Designing a minibinder for a bacterial ubiquitin-like domain

A tryptophan on one strand is the landmark of this site on a bacterial ubiquitin-like domain-containing protein. Beside it, methionine, proline and isoleucine side chains form a nonpolar surface with a charged rim. All structures and outcomes here come from computational prediction, with no binding measured.

Target sequence: MTAVDARLPVRVMVTDVWDQVFLTVAPTTTIAELKRHALSEASKRRSVPVADYVVKFKGGQVLDESTTLAALGAVANSPFIVLPARRQPVR

Starting binder, a helical protein of 78 residues: SYARIEAFMKELFAGNPKLFSKLSIIVENYMGQPLLDLIDEIEEAIGDAERAGELKDPRKTEELLSFVEKVREEELNQ

This is the structural model for those sequences.
């Protein structure tokens, strides 16, 4: 039996506002939830279109944002990057 | 290498620990990936900060960009 939900301190760089966010979250936290928390902390003064951002872990975009930190193998102080998707269709 | 870039950043931004901390998240996010991929991300992140109006020290930022381009050239010429 493992310990119940250890909390993970993680570091998130939100590049478009050029700010770092330190969060302590459960390992069962999804990438979608992590992204929302980081953007809320970094972008206090405006509504944040969370769907326009992506998350990088170990240098790669996490495509399935329903995955958890535990499933990705995140550990204490794991670094994440939250950034705009940038490739919007031309209209 | 990663260690060269981190050492350069540590010395260059010794007077700006918050900026060093932000860049270190980026570098450590890429640890284990090809060095060229890290360099691409550093350059893109600096561009993001510039467009956001967040760069407070453009001379030191240009020194970092020059250094990572030098590292890129060395990596491509191996």

The binder's second helix lies across the target's strands, with Leu19, Lys22 and Leu23 against target Trp18, and Ile25 and Ile26 against target Met13. Its third helix brings acidic side chains to target Lys56 and Arg86. Each candidate carries substitutions in the binder and is compared with the baseline, the best design so far.

The first candidate, N29D+Y30S, is a poorer predicted binder. Asn29 hydrogen-bonds to the target backbone at Lys56, Gly59 and Pro79. Aspartate, whose side chain cannot donate a hydrogen bond, keeps Gly59 and adds Lys58 but loses the other partners. Serine gives up Tyr30's bond to target Lys56 and its packing on Ile81. Either change could be responsible.

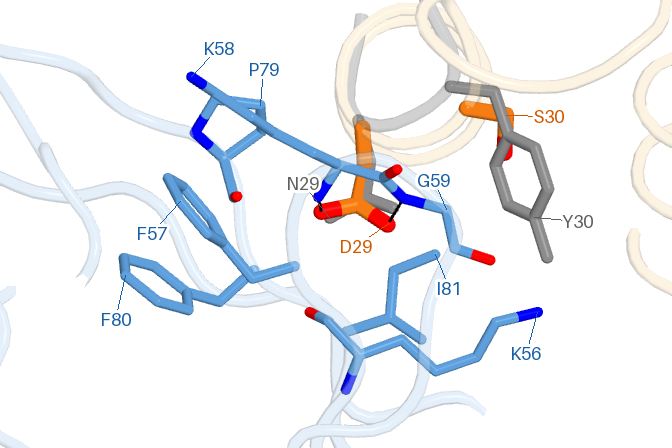
N29D+Y30S near target Lys56, Gly59, Pro79 and Ile81, with old side chains gray, new ones orange and target residues blue. Each close-up shows one of several predicted models, with close polar atoms joined by dashes; only those that persist from model to model count as bonds in the text.

With E62K, predicted binding is improved. Neither side chain makes a steady target contact from this position in the fourth helix, so contacts do not explain the gain. Lys62 joins the baseline.

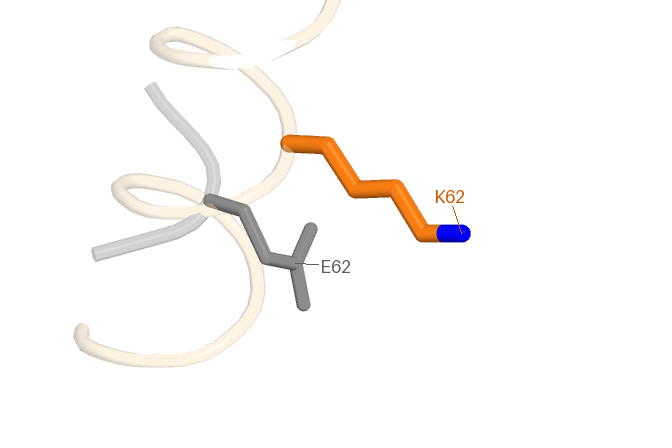
E62K, with no target residue close enough to draw.

A52Q+T61I has a positive predicted effect. Gln52, in the third helix, rests against target Asp16 as alanine did. Ile61 reaches target Trp18, with which threonine had no steady contact, and a nonpolar side chain plausibly suits that ring. Binder Asn29 also gains a bond to the target's Lys58 backbone. This candidate cannot apportion the credit, and both substitutions are carried forward.

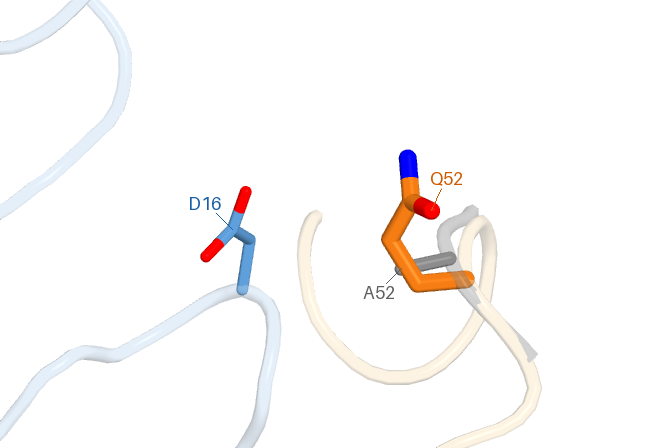
The A52Q substitution beside target Asp16.

Predicted binding is reduced by L55F, in the loop after the third helix. Phenylalanine lies against target Trp18 as leucine did, but binder Ile61 loses its contact there. The larger, rigid ring may fit less well among the side chains surrounding the tryptophan.

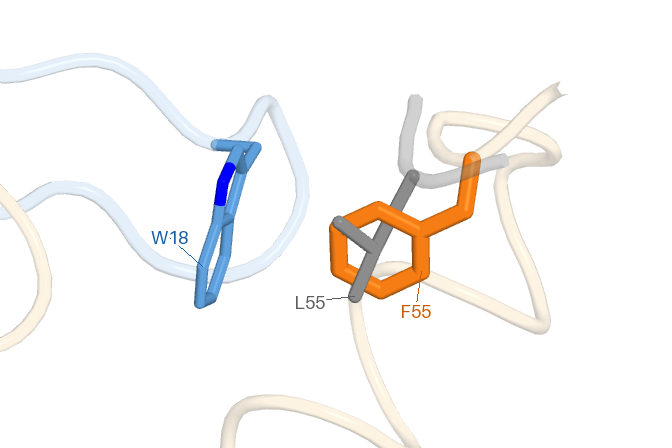
L55F beside target Trp18.

E54K, in the same loop, leaves predicted binding essentially unchanged. Lysine keeps glutamate's contact with target Val17 and adds Trp18, while binder Ile61 slips off that ring. Either side chain can offer a hydrocarbon stem, so the terminal charge may matter little. The baseline keeps Glu54.

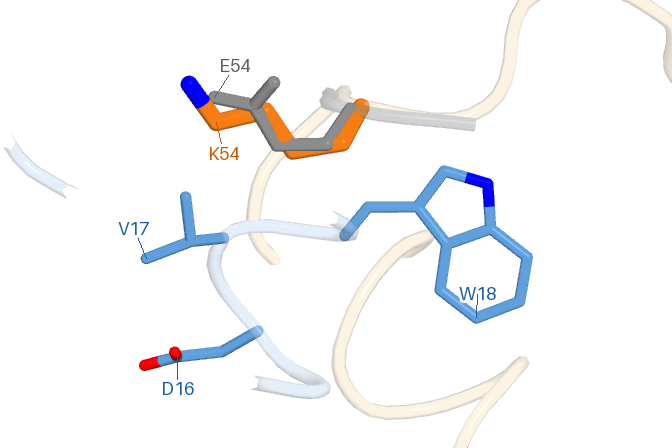
E54K with target Asp16, Val17 and Trp18.

For Q33Y, the prediction is about level with the baseline. Tyrosine preserves this loop residue's hydrogen bond to the target's Lys58 backbone and adds packing against Lys58 and Gly59. However, binder Tyr30 loses its contacts with target Lys56 and Ile81, so gains and losses may cancel. Gln33 stays.

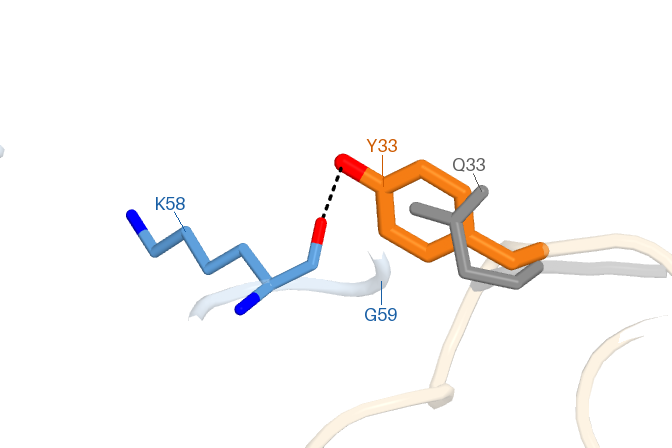
Q33Y beside target Lys58 and Gly59.

K22V makes a poorer predicted binder. Lys22 extends along target Met13, Trp18 and Gln20 and hydrogen-bonds to the Trp18 backbone. Valine touches Met13, Asp19 and Gln20 but loses Trp18 altogether. The position seems to benefit from lysine's length and polar tip.

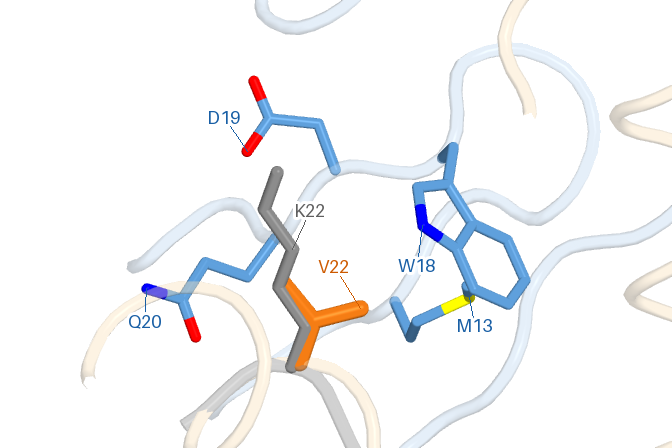
K22V with target Met13, Trp18, Asp19 and Gln20.

The predicted effect of I25Y+N29Q is strongly negative. In the baseline, Ile25 nestles against target Arg11, Val12, Met13 and Pro79, and Asn29 bonds to the target backbone one helical turn away. Enlarging both may overfill a close fit, but the complex has no reliable predicted arrangement, so new contacts cannot be described or blame assigned.

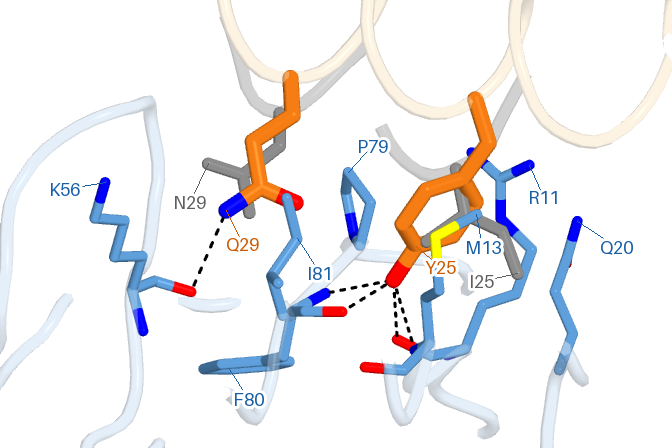
I25Y+N29Q with target residues including Arg11, Met13, Pro79 and Ile81.

E41D sharply reduces predicted binding. From the third helix, Glu41 forms a salt bridge with target Lys56 and leans on Ile81. Aspartate has the same charge but is one methylene shorter, and it holds no steady target contact. Reach appears to matter here, since charge alone does not preserve the interaction.

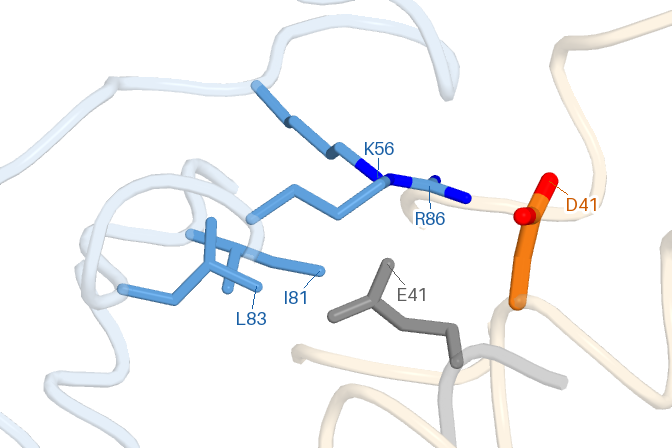
E41D with target Lys56, Ile81, Leu83 and Arg86.

With L55Y, the predicted effect is negative. Tyrosine contacts target Trp18 just as leucine does, and nothing shifts elsewhere, so the contacts leave the loss unexplained. Taken with phenylalanine, it suggests that this position prefers an aliphatic side chain to a ring.

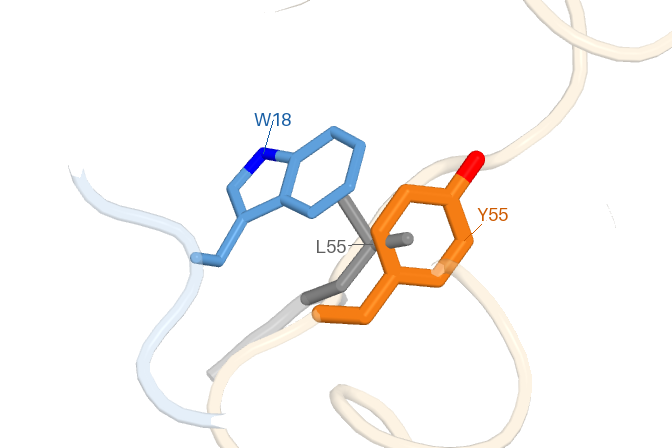
L55Y beside target Trp18.

I61T, which restores the starting residue, gives a poorer predicted binder. Threonine loses the contact with target Trp18, and binder Asn29 loses its contacts with target Phe57 and Lys58. Because Gln52 remains, this isolates a benefit from Ile61. Packing on the tryptophan is a plausible reason, though E54K lost that contact with no net penalty.

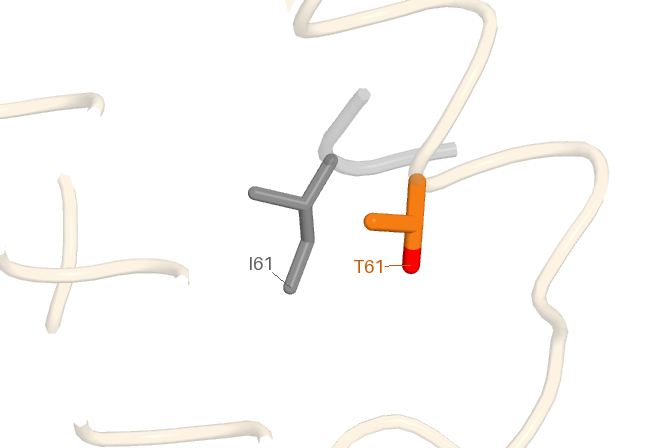
I61T, with the old binder laid onto the new pose and no target residue close enough to draw.

Predicted binding is greatly reduced with I25L. Leucine keeps all of isoleucine's target partners and adds Gln20, yet binder Asn29 loses target Phe57 and Lys58, and binder Ile61 leaves Trp18. Moving the side chain's branch point may change how the helix sits. A similar set of neighbors evidently does not guarantee an equally good fit.

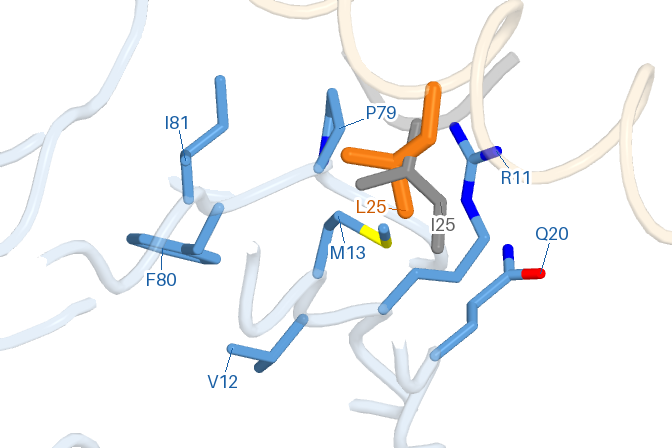
I25L with target residues including Arg11, Val12, Met13, Gln20 and Pro79.

Q33S+D48E is a poorer predicted binder. Serine loses the bond to the target's Lys58 backbone and only grazes Gly59. In the third helix, Asp48 forms a salt bridge with target Arg86 and touches Asp16 and Pro84, whereas glutamate lies against Trp18 instead. Both positions lose a polar interaction, and their effects cannot be separated.

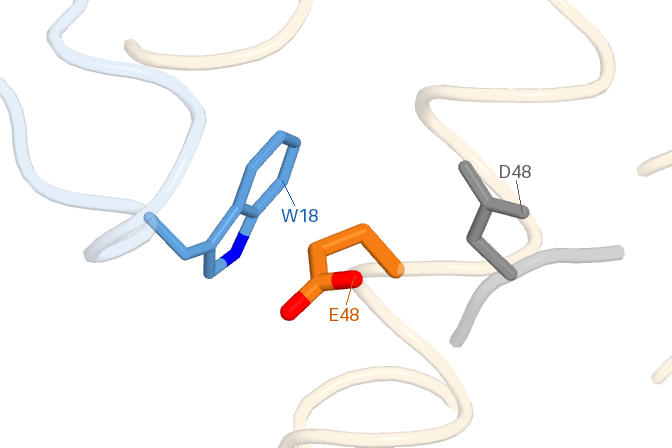
D48E beside target Trp18, with the old binder laid onto the new pose.

Y30I has a large negative predicted effect. Tyr30, in the second helix, hydrogen-bonds to target Lys56 and covers Gly59 and Ile81. Isoleucine, like serine earlier, merely brushes Gly59, and binder Glu41 again loses target Ile81. The long aromatic side chain probably fills space that smaller residues cannot. Its hydrogen bond may be secondary, since Q33Y lost it with little net effect.

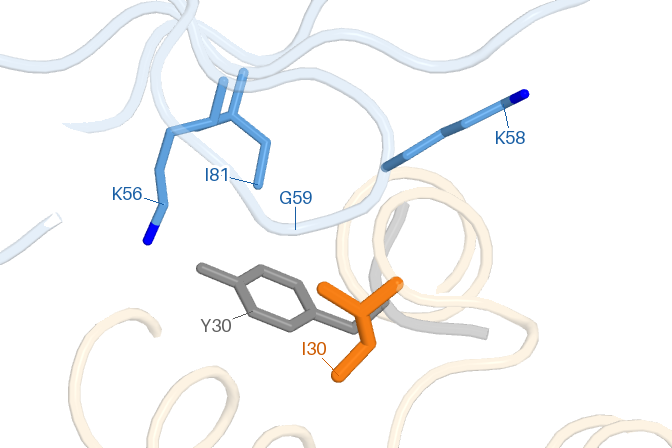
Y30I with target Lys56, Lys58, Gly59 and Ile81.

The candidate I26V+R51H is a much poorer predicted binder. Ile26 spans target Met13 and Ile81, which the shorter valine scarcely reaches. Histidine at position 51 removes a like-charge approach to target Arg86 but makes no steady contact of its own. Lost nonpolar packing is the likelier cause, although neither substitution is tested alone.

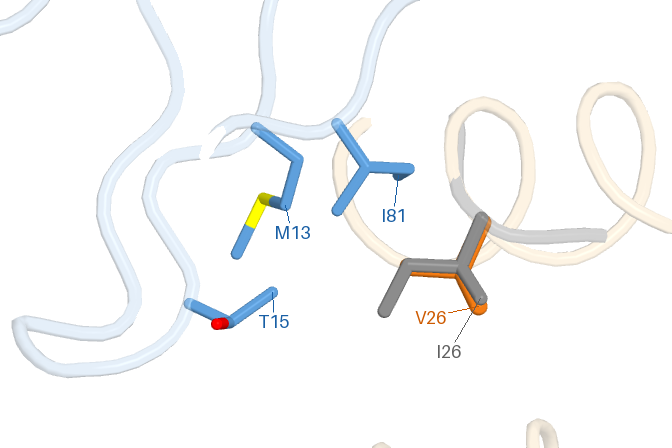
I26V with target Met13, Thr15 and Ile81.

Under S21K+L55Y, predicted binding is markedly reduced. Ser21, in the second helix, hydrogen-bonds to target Gln20, while lysine makes only glancing contact. Tyr55 again lies against target Trp18, and binder Ile61 loses that ring. L55Y alone carried a smaller penalty, which suggests that replacing the serine adds to the cost.

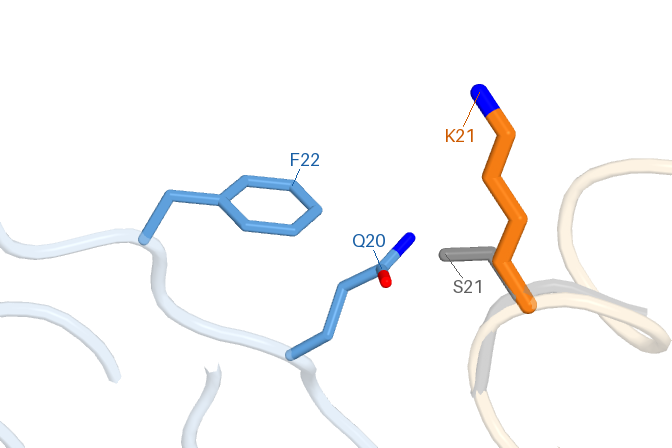
S21K near target Gln20 and Phe22.

I26L+Q33F also has a strongly negative predicted effect. Leucine still touches target Met13 and Ile81, but binder Ile25 loses target Val12 and binder Ile61 loses Trp18. Phenylalanine lies against target Lys58 and Gly59 without the backbone hydrogen bond that glutamine and tyrosine make. The altered shape at position 26, the missing bond or both could account for the result.

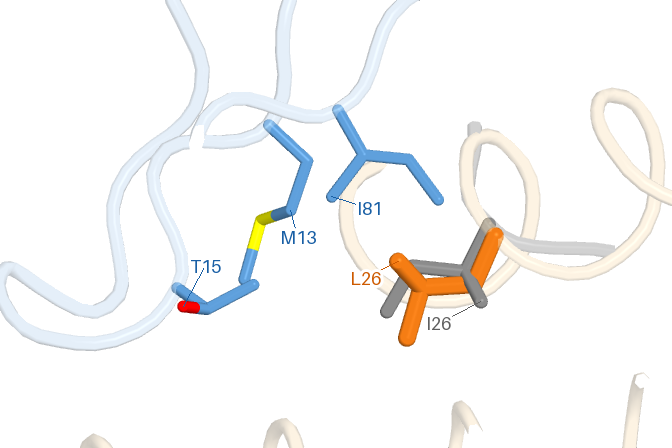
I26L with target Met13, Thr15 and Ile81.

The best design overall carries A52Q+T61I+E62K. It is a far better predicted binder than the starting design, and its interface is modelled with confidence.

Final sequence: SYARIEAFMKELFAGNPKLFSKLSIIVENYMGQPLLDLIDEIEEAIGDAERQGELKDPRKIKELLSFVEKVREEELNQ

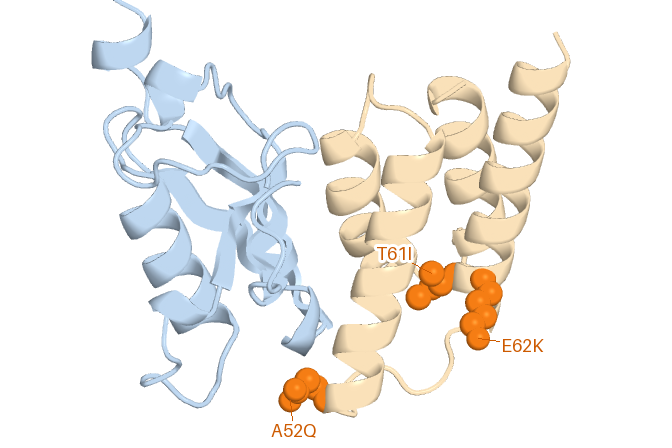
The final complex, with the target pale blue, the binder pale orange and side chains that differ from the start as orange spheres.

For this target, the predictions favor a closely fitted second helix. Binder Ile25 and Ile26 supply branched nonpolar side chains against the target's Met13, Pro79 and Ile81 surface, Asn29 offers a short amide to exposed backbone, and Tyr30 provides a large ring over Gly59 and Ile81. The evidence is firmest for Ile25 and Tyr30, since positions 26 and 29 were changed only in pairs. Around target Trp18, the predictions favor the long binder Lys22 and aliphatic residues at positions 55 and 61.

At the rim, they favor binder Glu41, long enough to reach target Lys56. More tentatively, they favor Asp48 for target Arg86, Ser21 for target Gln20, and a side chain at position 33 that can hydrogen-bond to the target's Lys58 backbone. Binder position 54 accepts either charge, and lysine is preferred to glutamate at 62 for reasons the contacts do not reveal. The changes to avoid are aromatic rings at 55, shorter side chains at 22, 30 and 41, and leucine at 25, where even an isomer carries a large predicted cost.